The starting design is a 121-residue nanobody modelled against acyl carrier protein. All structures and outcomes here are computed, so each verdict reflects a prediction and no measured affinity.

Target: MSSSTEKRIKKIISEQLGIKQENIVNTDVFTKDLGADSLDTVELVMALEEEFDTEISDENAEKITTVQEAINYFNNFKN

Starting nanobody: QVQLVESGGGLVQAGGSLRLSCTASGYDKPFSLMAWYRQAPGKERELVAAITYIGYTRYADSVKGRFTISRDNTKNTVSLQMDSLKPEDTAVYYCNAFYRASYSRDKENFWGQGTQVTVSS

Computed backbone of the complex, before any changes:
């Protein structure tokens, strides 16, 4: 059973990148494995900020390179 | 075809203000995202600010609190109010707009020609 944070993030990735949620592996790298380009990553970050009602600094956004890293980051905030 | 035309660049003293504007023409769908990027000589192009169709905004850390992005969805215009300008804000500023339907890999992406902003001390 996936966590609430994991499900919410994978839904956003699916909406933004056109990948079925079941095909998203937590160790996937957004650029290398999921095919996100630089514009995709801006849109994705903004969608995540809106979903979790928080701002992500440039420094923290740079550190979030995998799906698991995004899950870890947002587990520190309320749903 | 689709054209993004920037205006409002120029020379300004440090501490001053400028307002950039960009109007998209020739496109019949609402842009999912409109944004301003900038590129200084010898540096990579970097995001300055972005705004979604519904008005959610994101700013680069270096400009937060000084710059304000806004858009007019009826005119397909995005604007950037730049206050408290610093010499390090000197760059060519590029307008960007794109559309993507949900659950789609395909996107339609457009760039303007750029407008120079120069901030002198």
């Amino acid at each position: 059973m996936s966590s609430s944070t994991e499900k919410r993030i994978k839904k956003i990735i699916s909406e933004q990148l056109g990948i079925k949620q079941e095909n998203i592996v937590n160790t996937d790298v957004f650029t290398k494995d999921l095919g996100a380009d630089s514009l995709d990553t801006v849109e994705l970050v903004m969608a995540l900020e809106e979903e979790f009602d928080t701002e992500i600094s440039d420094e923290n956004a740079e550190k979030i390179t995998t799906v698991q890293e995004a899950i870890n980051y947002f587990n520190n905030f309320k749903n | 075809q689709v054209q993004l035309v920037e205006s409002g660049g120029g020379l300004v003293q440090a501490g001053g203000s400028l307002r950039l504007s960009c109007t998209a023409s020739g496109y019949d769908k609402p842009f999912s995202l409109m944004a301003w990027y900038r590129q200084a000589p010898g540096k990579e192009r970097e995001l300055v600010a972005a705004i979604t169709y519904i008005g959610y905004t994101r700013y680069a850390d270096s400009v937060k609190g000084r710059f304000t992005i806004s858009r007019d969805n009826t005119k397909n215009t995005v604007s950037l109010q730049m206050d408290s300008l610093k010499p390090e804000d000197t760059a060519v500023y590029y307008c960007n707009a794109f559309y993507r339907a949900s659950y789609s890999r395909d996107k339609e992406n457009f760039w303007g020609q750029g407008t120079q902003v120069t901030v002198s001390s």

Numbering is sequential along each chain, with no antibody scheme. The nanobody covers an acidic, largely helical surface with a hydrophobic strip at target Leu39, Val42, Val45 and Met46. Its framework and CDR2 lie on that strip, while CDR3 reaches toward target Glu15, Asp37 and Asp40. This design is the first running best.

## Variant 1

I51M+F98M+Y103N leaves predicted affinity about level, and the running best stays. Binder position 51 remains peripheral, and Met98 rests on target Glu43 as Phe98 did. Asn103 in CDR3 gives up tyrosine's packing on target Ser14 and its side-chain hydrogen bond to Glu15, but keeps the backbone pairing. The ring appears dispensable in this combination.

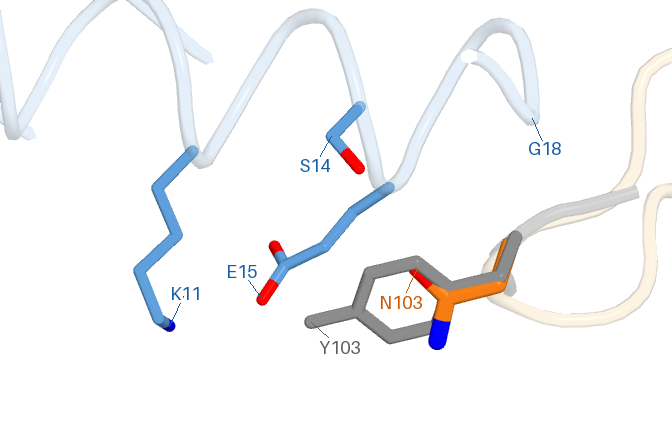
Y103N near target Ser14 and Glu15, with the old side chain gray, the new one orange and target residues blue. The close-ups each come from a single predicted structure, whose polar contacts are dashed; a bond that most other predictions lack is treated as absent in the text.

## Variant 2

Y103N+R105M+K107H comes out behind in the prediction and is dropped. Met105 gains packing on target Leu17, but His107 only hydrogen-bonds to target Asp37 and Asp40, where lysine formed salt bridges. Since Y103N was tolerated earlier, the lost positive charge is a plausible cause.

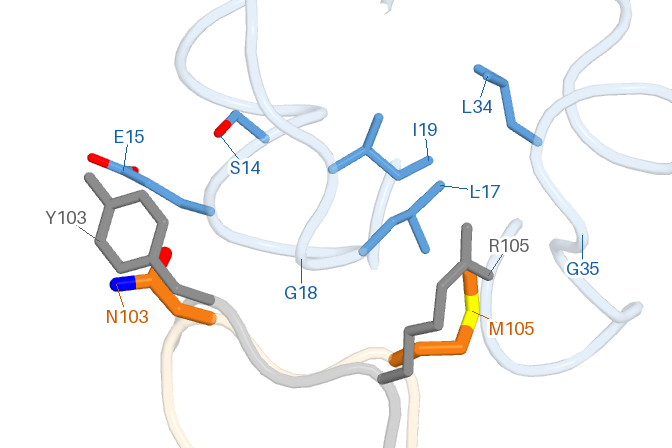
Y103N and R105M near target Glu15, Leu17 and Gly18.

## Variant 3

R58W+Y103Q+R105T is predicted to bind far worse and is discarded. The model cannot place it reliably, so only the old contacts inform us. In CDR2, Arg58 lay across target Val45 and Met46, formed salt bridges with Glu49 and Asp58, and hydrogen-bonded to the Ile56 backbone. Tryptophan cannot supply that charge, though the other mutations may contribute.

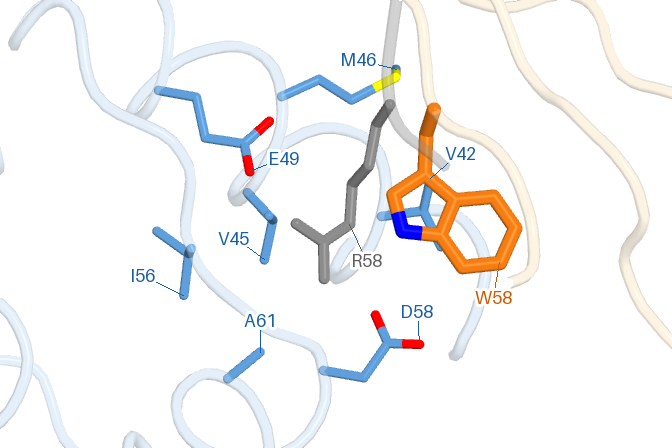
R58W near target Val45, Met46, Glu49 and Asp58.

## Variant 4

With R100K+K107Y, predicted affinity falls sharply, and neither mutation is kept. No trustworthy pose emerges. Binder Arg100 had paired with target Asp40 and Glu43, and Lys107 with Asp37 and Asp40. Shortening one basic side chain and neutralizing the other probably unsettles CDR3 on this acidic patch.

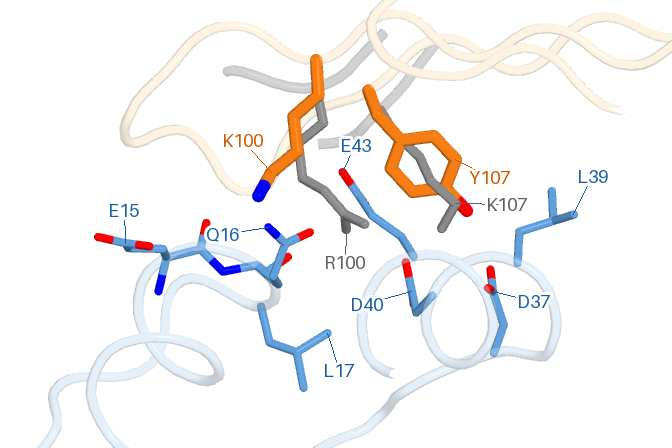
R100K and K107Y, laid onto the earlier design's pose, near target Asp37, Asp40 and Glu43.

## Variant 5

Y59L+R105S is essentially tied by the score, so the running best holds. Binder Tyr59 only grazed target Asp58, and leucine makes no lasting contact. Ser105, like arginine, merely brushes target Leu17 and Gly18. Both positions seem to contribute little.

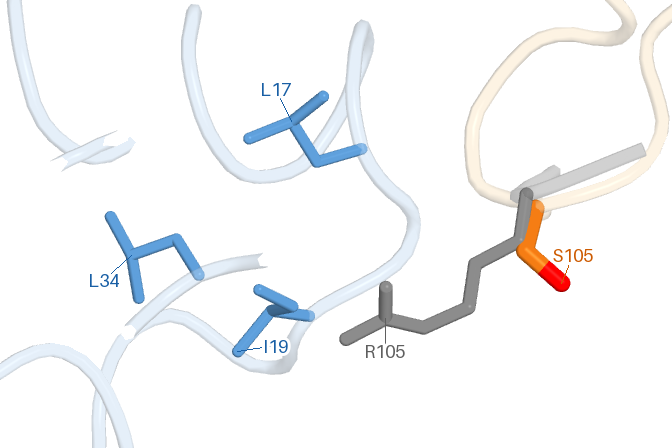
R105S near target Leu17, Ile19 and Leu34.

## Variant 6

R58K+N96E+S102N is expected to be a much weaker binder and is set aside. Lys58 retains the salt bridge to target Glu49 but loses the one to Asp58, suggesting that arginine's longer, branched tip matters. Glu96 packs on target Leu39 but also brings negative charge toward an acidic protein, a competing explanation. Asn102 stays marginal.

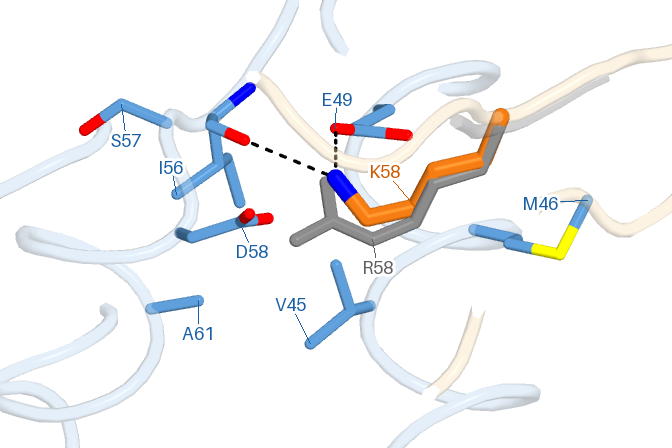
R58K near target Glu49, Ile56 and Asp58.

## Variant 7

L33T+Y56W+F98Y comes out ahead in the prediction and becomes the running best. In CDR1, Thr33 trades leucine's contact with target Met46 for a hydrogen bond to Glu43. Trp56 in CDR2 preserves tyrosine's packing and hydrogen bond to target Glu49, and extends to Asp53. Tyr98 in CDR3 adds packing on target Leu39 and a hydrogen bond to Asp40.

All three can donate hydrogen bonds to carboxylates, which may offset binder Arg100 losing its salt bridges. Their individual shares are unknown.

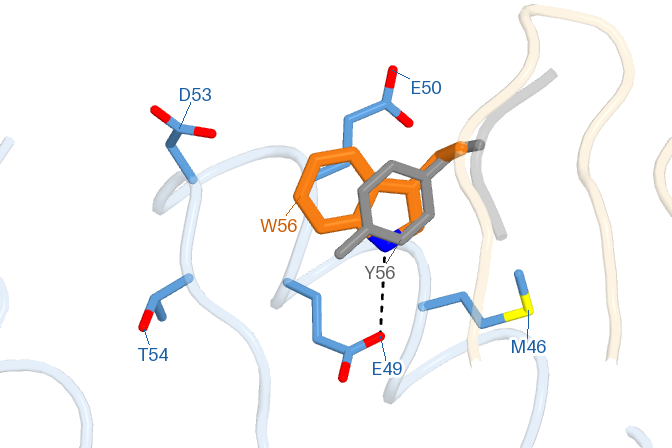
Y56W near target Met46, Glu49, Glu50 and Asp53.

## Variant 8

W56R+Y103G is greatly inferior by the score and goes no further. Despite its complementary charge, Arg56 forms no salt bridge. It loses packing on target Met46 and Asp53, and the hydrogen bond to Glu49. Gly103 keeps only the backbone pairing with target Glu15, and glycine's flexibility may loosen CDR3.

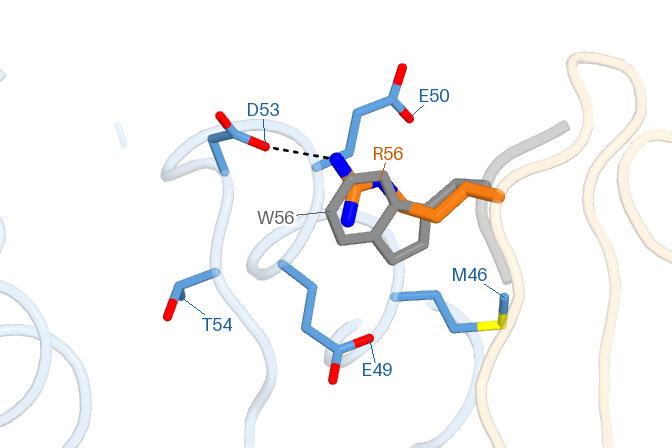
W56R near target Met46, Glu49 and Glu50.

## Variant 9

R58N+Y98A falls far behind in the prediction, leaving variant 7 in place. Its binding position is too uncertain to read. Asparagine lacks the reach and charge to link target Glu49 and Asp58, while alanine removes the ring lying on target Leu39 and Glu43. Either loss could be responsible.

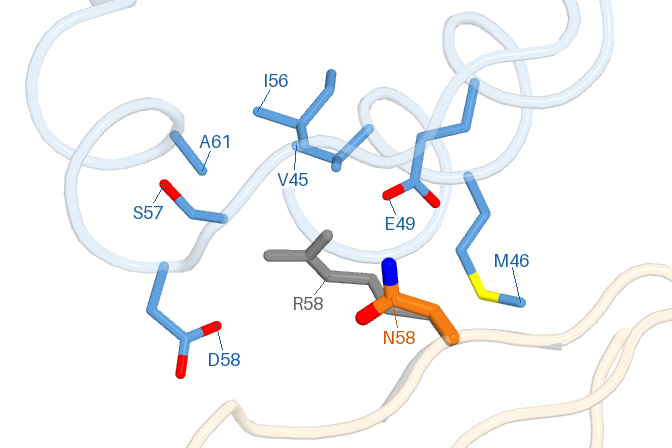
R58N, laid onto the earlier design's pose, near target Glu49 and Asp58.

## Variant 10

T33I+I54S+W56Y is predicted to bind about equally well and is not adopted. Ile33 loses the hydrogen bond to target Glu43, and Ser54 in CDR2 largely withdraws from Glu50. Tyr56 gives up target Asp53 but retains Met46 packing and the Glu49 hydrogen bond. Binder Arg100 regains a salt bridge to target Glu43, perhaps compensating.

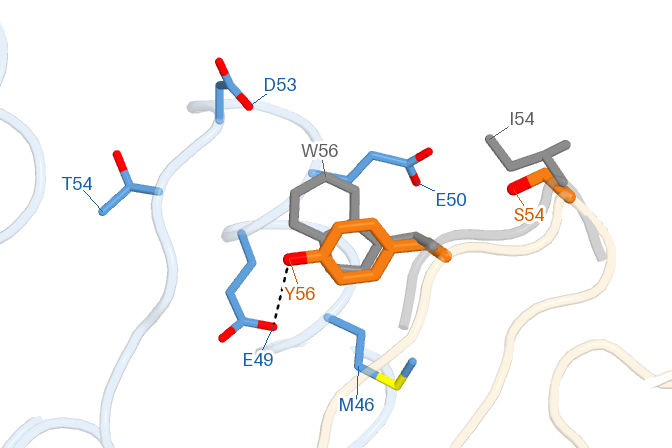
W56Y and I54S near target Met46, Glu49 and Glu50.

## Variant 11

Predicted affinity drops steeply with W56F+Y103G+N109D, so the running best stands. Phe56 has no side-chain donor for target Glu49 and contacts only Glu50. Gly103 again keeps just its backbone pairing. Asp109 still touches target Leu39, but adds a charge that the nearby acids may repel.

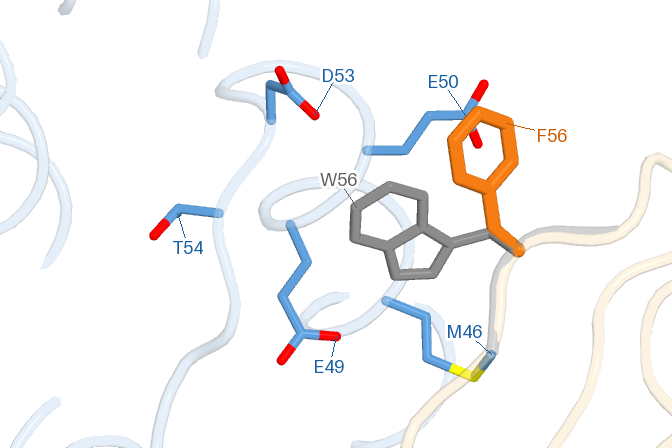
W56F near target Met46, Glu49 and Glu50.

## Variant 12

W56F+S104Y+R105N is also expected to be a much weaker binder and is not kept. Phe56 again touches only target Glu50, which suggests that an aromatic ring alone is insufficient. Tyr104 and Asn105 make little or no contact, yet neighboring Tyr103 loses its hydrogen bonds to target Glu15, so a disturbed CDR3 may share the blame.

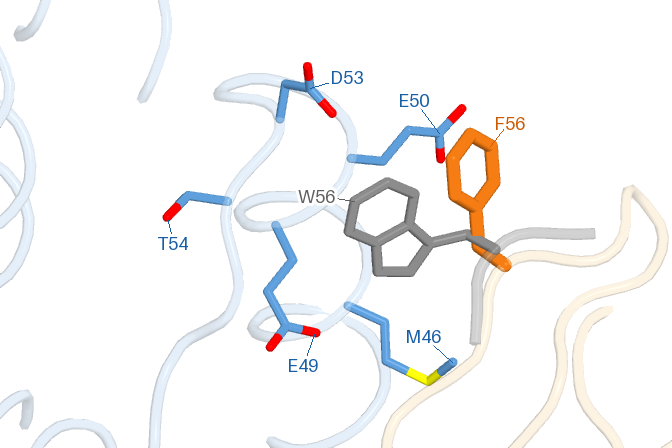
W56F near target Glu49, Glu50 and Asp53.

## Variant 13

A50L+A101Y is predicted to bind much worse and is abandoned. The model finds no dependable arrangement. Ala50 in CDR2 sat directly against target Met46, so leucine may be too bulky. Tyr101 could likewise crowd CDR3 near target Glu15.

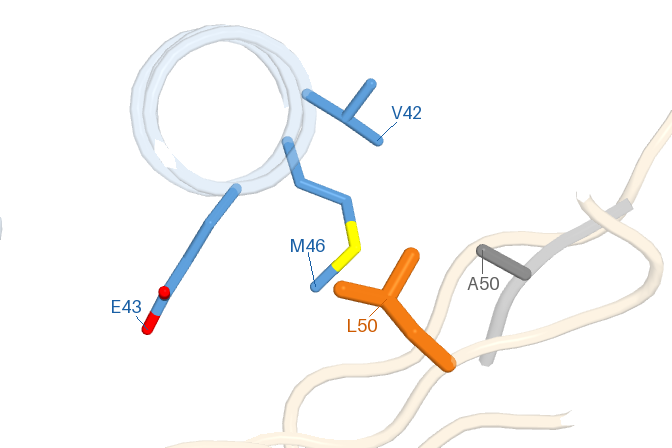
A50L near target Val42, Glu43 and Met46.

## Variant 14

P30I+S32N+I54S is superior by the score and takes over as the running best. Ser54 replaces isoleucine's packing on target Glu50 with a hydrogen bond, a natural match for a carboxylate. In CDR1, Ile30 makes no lasting contact and Asn32 only skims target Glu43. The same serine formed no such bond in variant 10, so its value may depend on the surrounding residues.

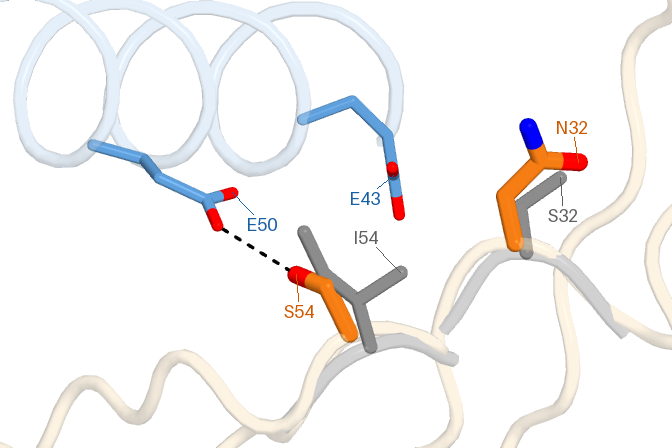
I54S and S32N near target Glu43 and Glu50.

## Variant 15

Predicted affinity rises with T52N+N109I, and both mutations are carried forward. Asn52 in CDR2 exchanges threonine's packing on target Met46 for a hydrogen bond to Glu50, joining binder Ser54. Ile109 in CDR3 meets target Leu39 as asparagine did, but with a fully hydrophobic side chain. Either improved match could explain the gain.

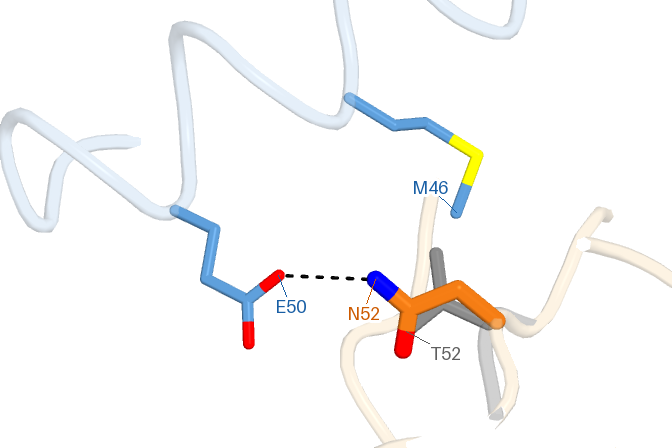
T52N near target Met46 and Glu50.

## Variant 16

T33I+S54P+R58Y comes out far behind in the prediction and is dropped. No convincing pose is obtained. Isoleucine and proline cannot make the hydrogen bonds to target Glu43 and Glu50, and tyrosine cannot form Arg58's salt bridges. T33I was tolerated in variant 10, so the other mutations are likelier causes.

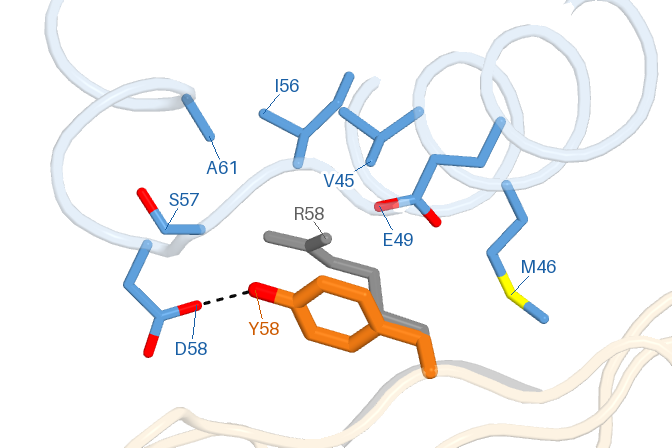
R58Y near target Met46, Glu49 and Asp58.

## The resulting design

The overall best is variant 15, carrying P30I+S32N+L33T+T52N+I54S+Y56W+F98Y+N109I. It is predicted to bind far better than the start, with a confidently modelled interface.

Final nanobody: QVQLVESGGGLVQAGGSLRLSCTASGYDKIFNTMAWYRQAPGKERELVAAINYSGWTRYADSVKGRFTISRDNTKNTVSLQMDSLKPEDTAVYYCNAYYRASYSRDKEIFWGQGTQVTVSS

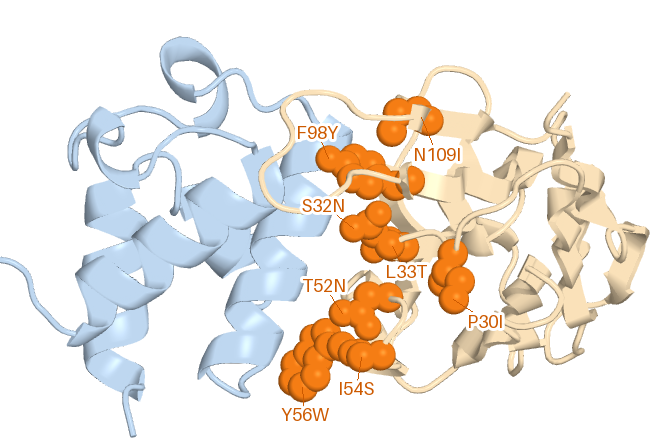
The final complex, with the target pale blue, the binder pale orange and side chains that differ from the start as orange spheres.

## What this target wants

The predictions favor hydrophobic cover for the central strip. Binder Tyr37, Tyr98, Ile109 and Trp111 gather around target Leu39, binder Leu47 meets target Val42, and small Ala50 fits against target Met46.

For the surrounding acids, they favor well-placed donors and positive charges. Binder position 56 does best with tryptophan or tyrosine, covering target Met46 while hydrogen-bonding to Glu49. Small polar residues at binder positions 33, 52 and 54 engage target Glu43 and Glu50, and binder Tyr103 holds target Glu15. Keep binder Arg58 between target Glu49 and Asp58, and binder Arg100 and Lys107 near target Asp40.

Every variant replacing Arg58 fares far worse in the prediction, even with lysine. Also disfavored are phenylalanine or arginine at binder position 56, glycine at 103, bulk at 50 or 101, and new acids at 96 or 109. All were tested alongside other mutations, so these individual warnings remain inferences.